Reading an antibody interface on a MafI family immunity protein

A lone histidine sits on a helix amid the glutamates and aspartates of this site, with a tyrosine and a phenylalanine off to one side. The target is a MafI family immunity protein from Gottfriedia, possibly just one domain of it, and the binder is an antibody Fv. Every structure and binding effect here is a computed estimate, not a measurement.

Target: MNLNSQIKNIVEGMSELSKNDIQAINELLVHDEWGVALEHLCASLIEDNINISNEQFIEIRNIGEKMKMESSLWEELNYFIR

Starting binder: VH: QVQLQESGPGLVKPSETLSLTCTVSGGSISSSGSVWGWIRQPPGKGLEWIGSIFHYGFTRYNPSLKSRVTISVDTSKNQFSLKMNSMTAADTAVYYCARRGFPYGGYSSYNRRNTFDYWGQGTLVTVSS VL: QSALTQPPSVSGAPGQRVAISCTGSSAIIGEKNFVHWYQQLPRTAPKLLIYGSSNRPSGVPDRFSGSQSGTSASLVITGLQPEDEADYFCQSRDRSLKANVFGTGTKVTVL

Here is the predicted structure of the unmutated complex.
């Protein structure tokens, strides 16, 4: 499964994300802006205090590691695991 | 060191459109994780967040102002801008541009999210009747 | 009307302690929803004073402290000095509106 589909699947599982945030992420994915799509997802979860599962955290971390992004992007999502 | 400077007209006629620009120096407006905001303060009153723009163009607006506000970024000039339609006397205020602190761009960034850590000096905009 | 309420003013003599409250709904102040504080000296831009409810940026004296409990936050100034005379604003994010919200502001007067 490619990074585009992985990010899209994660976002689809997050009912607390706003419609505007989902639309922004999807638009970024259409243009192959995977890094900023993940950045937007992480920022939205943190800013709006949206809880995630341990599975969702692991998926986000794995995508960020595959893209060689800085771990600081997702590390604080640990505070949001339920 | 990041510095921000507002520019634009100090006087706007009622019903016309305000147009302000914030020039960023000492850093790149396109830096990963950067978010840039507009805040205003009527004379003698409190602060009101107008909206913010992410370095990749996504905007968040104060719902009370959303219908009349557009924020944009011009990365080639290292600037971001505010456009506010249908100005009235109630819109007379000092307008600040600011940088939002990074919620994910460093150690301990979790507790810095949604801050504004660098501010311009502000520019007074008067709406004459 | 702001969803974050502060007293309009507080005062104290030099060397004394003053406290400024900031109260909001659970959508604005609560667990993991931090409150930030800004100092605005006369005719200047606001300056970040406290972030994450209790942390001081470099250069902010330790006589400024912040805390958060329930749906309230507090800024405390000990050893009050003449240069602390300013307006103080709390700020947080309203999760229901998805908007940044500043408090109503408090003028600190040094007697």
């Amino acid at each position: 499964m490619n990074l585009n589909s992985q990010i899209k699947n994660i976002v689809e599982g997050m009912s607390e994300l706003s419609k505007n945030d989902i639309q922004a992420i999807n638009e970024l994915l259409v243009h192959d802006e995977w890094g900023v799509a993940l950045e937007h997802l992480c920022a939205s979860l943190i800013e709006d205090n949206i809880n995630i599962s341990n599975e969702q955290f692991i998926e986000i971390r794995n995508i960020g590691e595959k893209m060689k992004m800085e771990s600081s992007l997702w590390e604080e999502l640990n505070y949001f695991i339920r | 060191q990041v510095q921000l400077q507002e520019s634009g007209p100090g006087l706007v006629k009622p019903s016309e459109t305000l147009s302000l620009t914030c020039t960023v120096s000492g850093g790149s407006i396109s830096s990963s994780g950067s978010v840039w905001g507009w805040i205003r303060q009527p004379p003698g009153k409190g602060l009101e967040w107008i909206g913010s723009i992410f370095h990749y163009g996504f905007t968040r607006y104060n719902p009370s102002l959303k219908s009349r506000v557009t924020i944009s970024v011009d990365t080639s000039k290292n600037q971001f801008s505010l456009k506010m339609n249908s100005m009235t006397a109630a819109d007379t205020a000092v307008y600040y541009c600011a940088r939002r602190g990074f919620p994910y761009g460093g150690y301990s960034s979790y507790n810095r999210r949604n801050t504004f850590d660098y501010w311009g000096q502000g520019t007074l905009v008067t709406v004459s009747s | 009307q702001s969803a974050l309420t502060q007293p309009p003013s507080v005062s104290g003599a030099p060397g004394q302690r003053v406290a400024i409250s900031c109260t909001g709904s659970s959508a604005i102040i609560g667990e993991k929803n931090f409150v930030h504080w800004y100092q605005q000296l006369p005719r200047t831009a606001p300056k970040l004073l406290i972030y994450g409810s209790s942390n001081r940026p470099s250069g902010v004296p330790d006589r400024f402290s912040g805390s958060q409990s329930g749906t309230s936050a507090s800024l405390v100034i000990t050893g009050l000095q003449p240069e602390d005379e300013a307006d103080y604003f709390c700020q947080s994010r309203d999760r229901s509106l998805k908007a940044n919200v500043f408090g109503t502001g408090t003028k600190v007067t040094v007697l």

Binder residues carry HC or LC for heavy or light chain, numbered sequentially along each; unprefixed residues, like that histidine, H40, are the target's. Each trial modifies the current lead, initially the starting binder, and is compared with it.

What happens with HC Y110F, HC R113G and LC R95G? The predicted effect is negative. In CDR-H3, HC Y110 lay against E76, Y79 and F80, and HC R113 hydrogen-bonded to the I46 backbone. Phenylalanine keeps no steady contact, both glycines contribute little, and the binder shifts, so the loop has probably lost its footing.

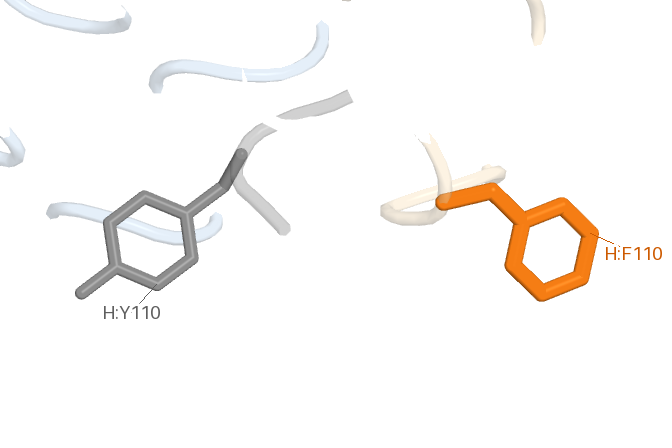
HC Y110F, overlaid on the new pose, with old side chain gray and new orange; no target residue, blue in close-ups, is near enough to draw. Dashes in these pictures mark polar contacts in a single prediction; a bond that most other predictions lack is treated as absent in the text.

How do HC Y56I, HC S109W and LC K98Q fare? Their predicted effect is strongly negative. HC Y56, in CDR-H2, covered L28, V36 and H40 and hydrogen-bonded to H40; isoleucine keeps only the H40 packing. Glutamine reduces a salt bridge with D48 to a hydrogen bond. Tryptophan reaches I46 and E76, but the pose moves.

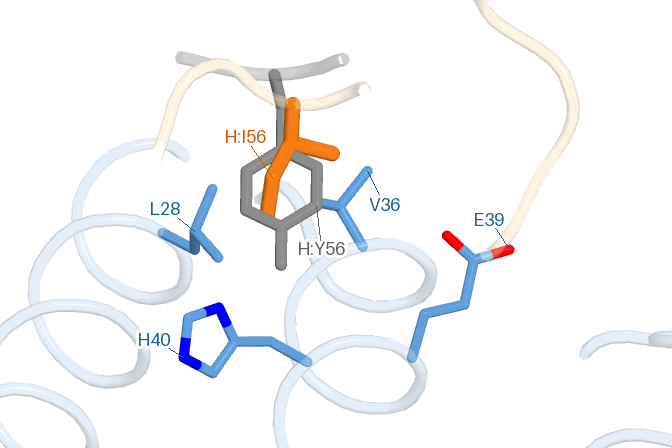
HC Y56I with L28, V36, E39 and H40.

What about HC S32D, HC Y56P, HC S108E and LC R95H? The prediction is strongly negative, with no reliable pose to inspect. Plausibly, the new acids are repelled by nearby E39 and E76, while proline cannot replace the tyrosine's ring and hydroxyl.

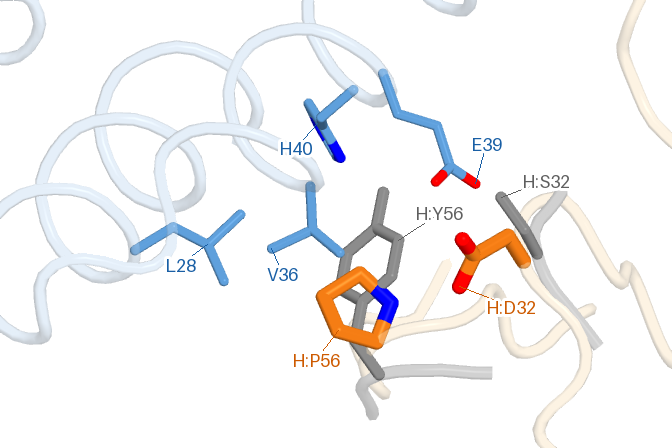
HC Y56P and HC S32D, overlaid on the earlier pose, with L28, V36, E39 and H40.

What comes of changing CDR-H3 with HC Y104N, G105R, S109V and Y110K? The predicted effect is about neutral, and the lead stays. Asparagine gives up contacts with E39 and L73, and lysine retains only F80. However, valine takes over packing on E76, Y79 and F80, and arginine reaches S72, which may compensate.

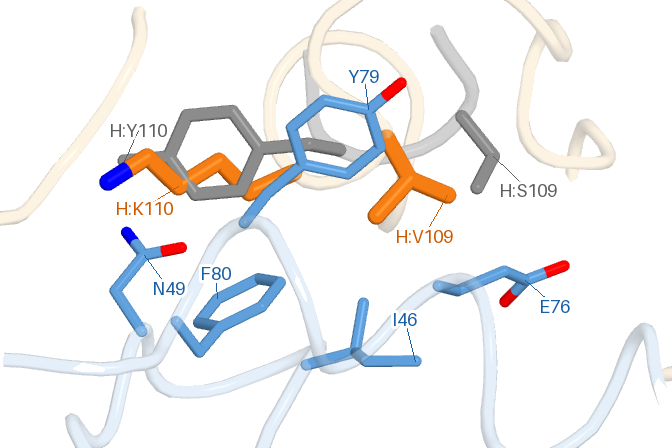
HC Y110K and HC S109V, overlaid on the new pose, with E76, Y79 and F80.

And if HC Y56I is paired with HC Y104N? This time the predicted effect is negative. Isoleucine rests on V36 and H40 without the hydrogen bond, and asparagine only grazes S72. The binder shifts, losing the salt bridges from HC R60 to E47 and LC K98 to D48, though HC R60 picks up D48.

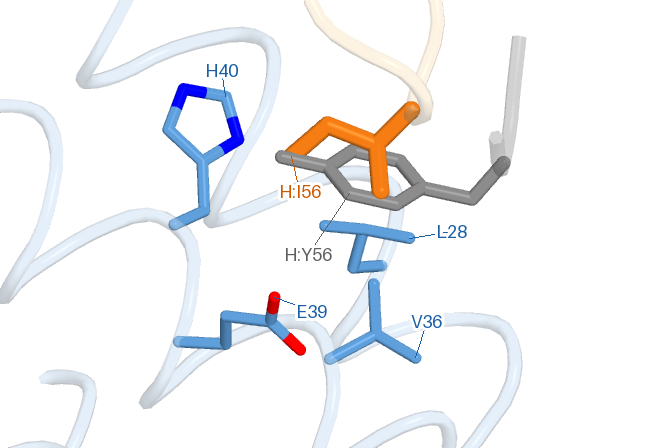
HC Y56I beside L28, V36, E39 and H40.

Where do HC F58Y, HC P103S and LC R93F lead? To a negative predicted effect. Tyrosine preserves CDR-H2's packing on A24 and H40 and adds a hydrogen bond to D21, while the proline had hardly any contact to lose. The likelier cost is in CDR-L3, where phenylalanine touches E47 and D48 but cannot form arginine's salt bridge with D48.

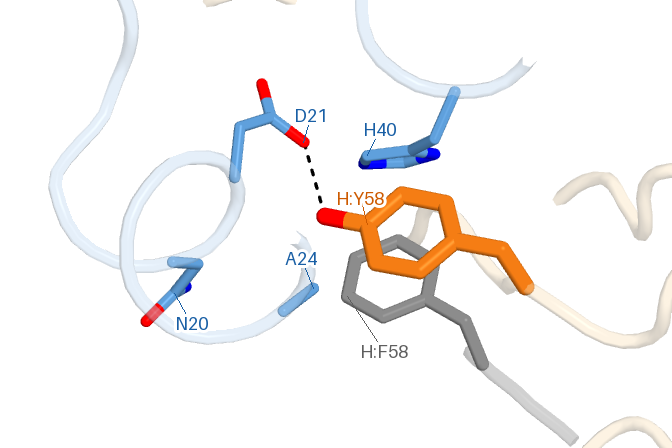
HC F58Y with N20, D21, A24 and H40.

What do HC F58L, HC G106D, HC N114G and LC R93Y do? They have a strongly negative predicted effect, and no dependable pose emerges. Removing a ring from H40 and a positive charge from D48, while adding an acid, could each contribute.

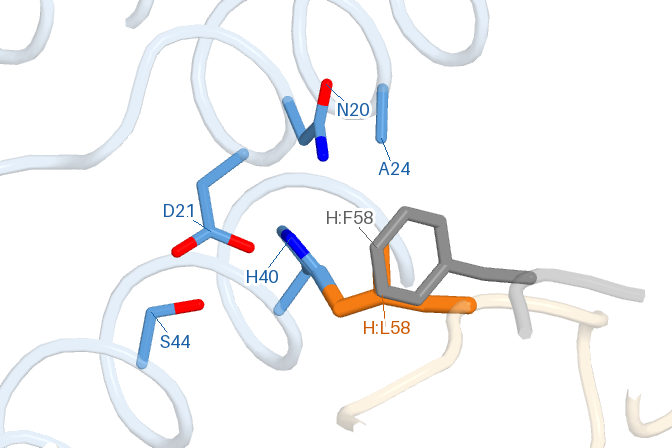
HC F58L with D21, A24, H40 and S44.

How about HC Y104F, HC S109A, LC K32R and LC K98R? The predicted effect is positive, and this becomes the current lead. In CDR-L1, arginine keeps lysine's bond to the Y79 backbone and adds N49, N51 and F80, despite nearing the like-charged R82. LC R98 keeps the D48 bridge and reaches S18 and the E16 backbone. Phenylalanine trades E39 for C42 and A43, keeping L73, and alanine has no steady contact. Arginine's extra reach and hydrogen-bond donors may help, though no substitution is isolated.

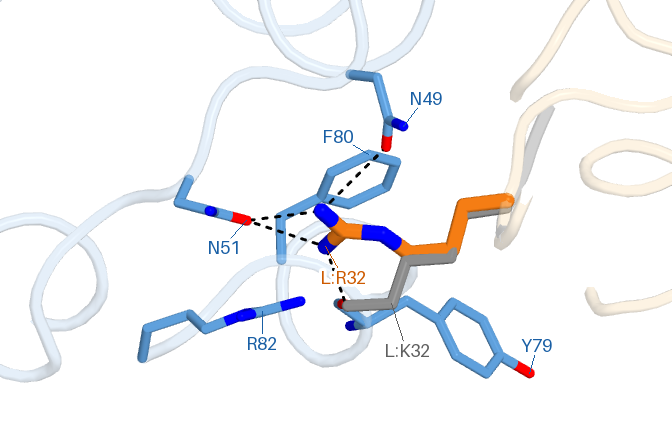
LC K32R with N49, N51, Y79, F80 and R82.

What follows from HC F58R with HC F104L? A negative effect is predicted. Arginine bridges to D21 and bonds to H40 but abandons N20 and A24, while leucine leaves C42, A43 and L73. A new salt bridge need not repay lost packing.

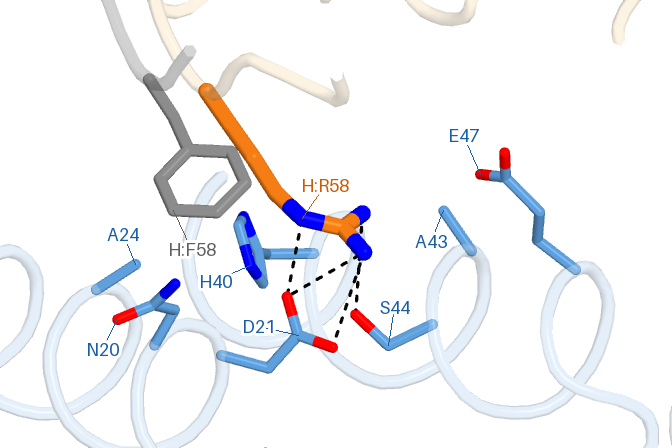
HC F58R with N20, D21, A24 and H40.

How does HC Y56W work out alongside LC E31P? The predicted effect is negative. Tryptophan still bonds to H40 but exchanges L28 for E39. At LC 31, a backbone hydrogen bond to N49 disappears, perhaps because proline lacks an amide hydrogen and constrains the loop.

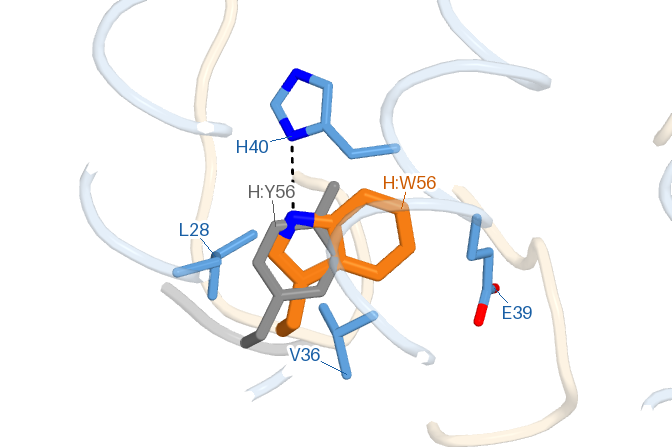
HC Y56W with L28, V36, E39 and H40.

What if the substitutions are HC G33K, HC R113Y and LC R93D? The predicted effect is strongly negative. In CDR-H1, lysine replaces glycine's backbone bond to E39 with a salt bridge, but tyrosine loses I46. Aspartate forfeits bridges to E47 and D48, and those acids probably repel it.

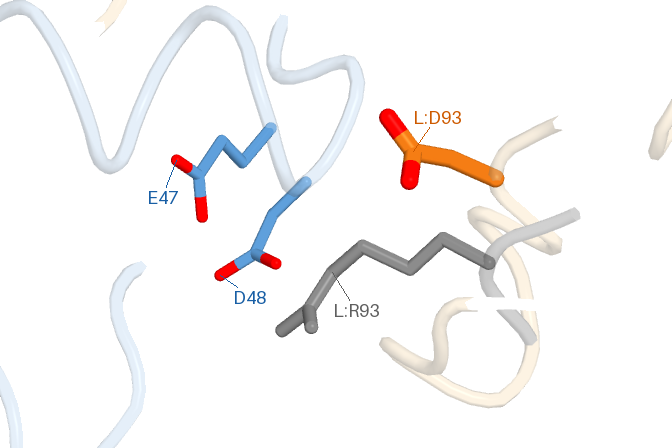
LC R93D with E47 and D48.

What is the result of HC G101T, HC F102A and HC N111Y? A positive predicted effect makes this the current lead. None of the old residues steadily touched the target, and of the new ones only tyrosine brushes Y79. Hydrogen bonds from HC G106 to E76 and LC R32 to N49 even vanish. Contacts do not explain the gain; the shape of CDR-H3 might.

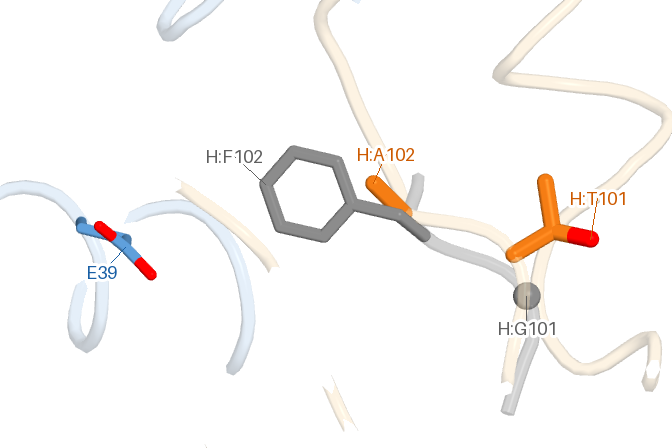
HC F102A and HC G101T with E39.

How do HC G33I, HC G105N, HC Y110T and LC E31L compare? Their predicted effect is strongly negative. Isoleucine packs against E39, but the hydrogen bonds to it from HC 33 and HC H55 go, suggesting crowding. Threonine keeps E76 and Y79 but misses F80. Asparagine makes no steady contact, and leucine gains a backbone bond to N49.

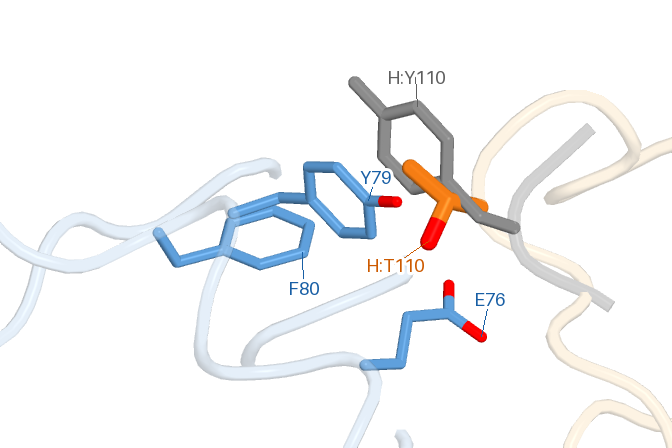
HC Y110T with E76, Y79 and F80.

What happens under HC Y56R, HC F58V, HC Y110D and LC R98S? Again the predicted effect is strongly negative. Arginine bridges to E39 and aspartate to R82, but the aromatic packing of all the replaced rings is gone, with valine a small substitute on H40. Serine bonds to S18, D21 and D48 without a charge. The pose shifts, and hydrogen bonds to E39 break.

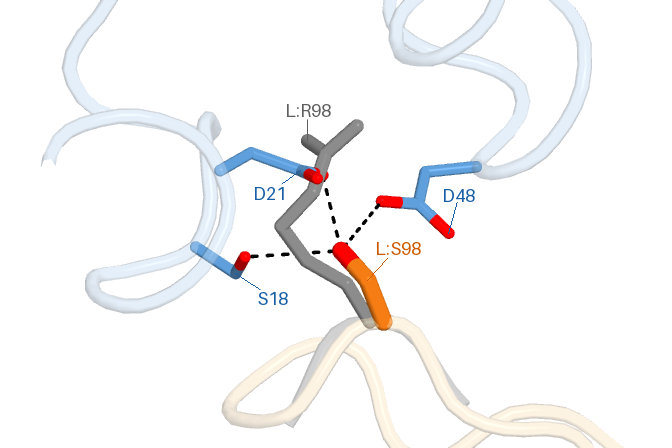
LC R98S, overlaid on the new pose, with S18, D21 and D48.

What of HC Y56N with LC E31Q? The effect is predicted to be negative. Asparagine keeps V36 and the hydrogen bond to H40 but no longer packs on the histidine, and HC G33 releases E39. LC 31 has no steady contact either way, so the missing ring is the likelier cause.

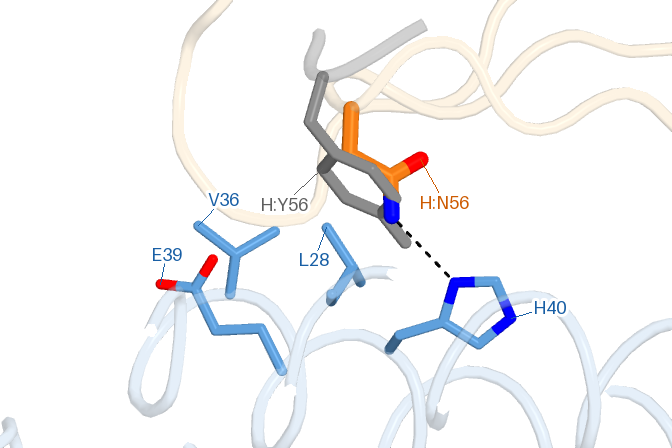
HC Y56N with L28, V36, E39 and H40.

How does the lead respond to HC R60Y, HC G105E and LC R32Y? With a strongly negative predicted effect. HC R60 bridged D21 and E47, whereas tyrosine only hydrogen-bonds to D21. The LC tyrosine keeps N49 but loses N51 and Y79, and glutamate finds no partner. All these changes make the binder more negative, which probably suits an acidic site poorly.

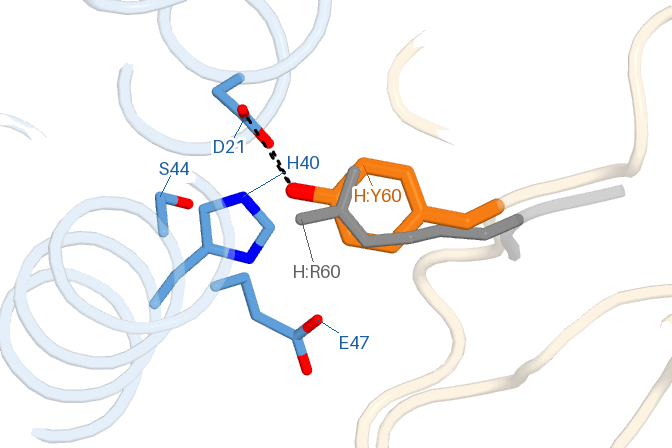
HC R60Y with D21, H40, S44 and E47.

And HC F104S with LC R95L? The predicted effect is positive, giving a new lead. Serine gives up L73, so a ring here appears dispensable. Leucine packs against D48, where arginine merely skimmed N49, and HC F54 settles onto H40. That added packing may account for the gain.

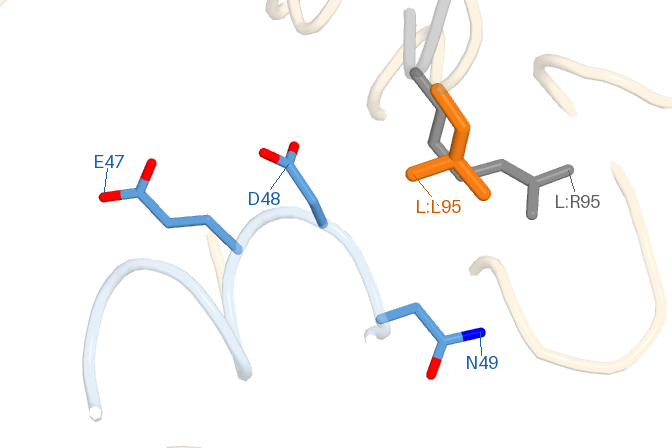
LC R95L with E47, D48 and N49.

This last lead is the best overall, with predicted binding far better than the start and a confidently modelled interface. It carries HC G101T, F102A, Y104S, S109A and N111Y, and LC K32R, R95L and K98R.

Final binder: VH: QVQLQESGPGLVKPSETLSLTCTVSGGSISSSGSVWGWIRQPPGKGLEWIGSIFHYGFTRYNPSLKSRVTISVDTSKNQFSLKMNSMTAADTAVYYCARRTAPSGGYSAYYRRNTFDYWGQGTLVTVSS VL: QSALTQPPSVSGAPGQRVAISCTGSSAIIGERNFVHWYQQLPRTAPKLLIYGSSNRPSGVPDRFSGSQSGTSASLVITGLQPEDEADYFCQSRDLSLRANVFGTGTKVTVL

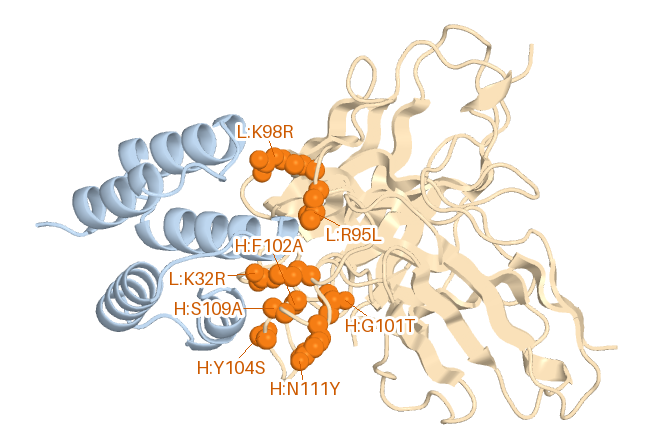
The final complex, with target pale blue, binder pale orange and side chains changed from the start as orange spheres.

What does this target want? The predictions favor aromatic rings around H40, with tyrosine at HC 56 and phenylalanine at HC 54 and 58, and glycine at HC 33 beside HC H55 to hydrogen-bond E39. They favor arginines facing D21, E47 and D48, at HC 60 and 100 and LC 93 and 98, with others at HC 113 on I46 and LC 32 by N49. Y79 and F80 appear to want packing from CDR-H3, supplied by HC Y110, although a neighbor may stand in. HC 104 can be small, and LC 95 accepts leucine.

Because substitutions came in groups, these preferences are inferences. The predictions argue against adding acids near this acidic surface, removing its salt-bridging arginines, enlarging HC G33, or trading the rings over H40 for new polar contacts.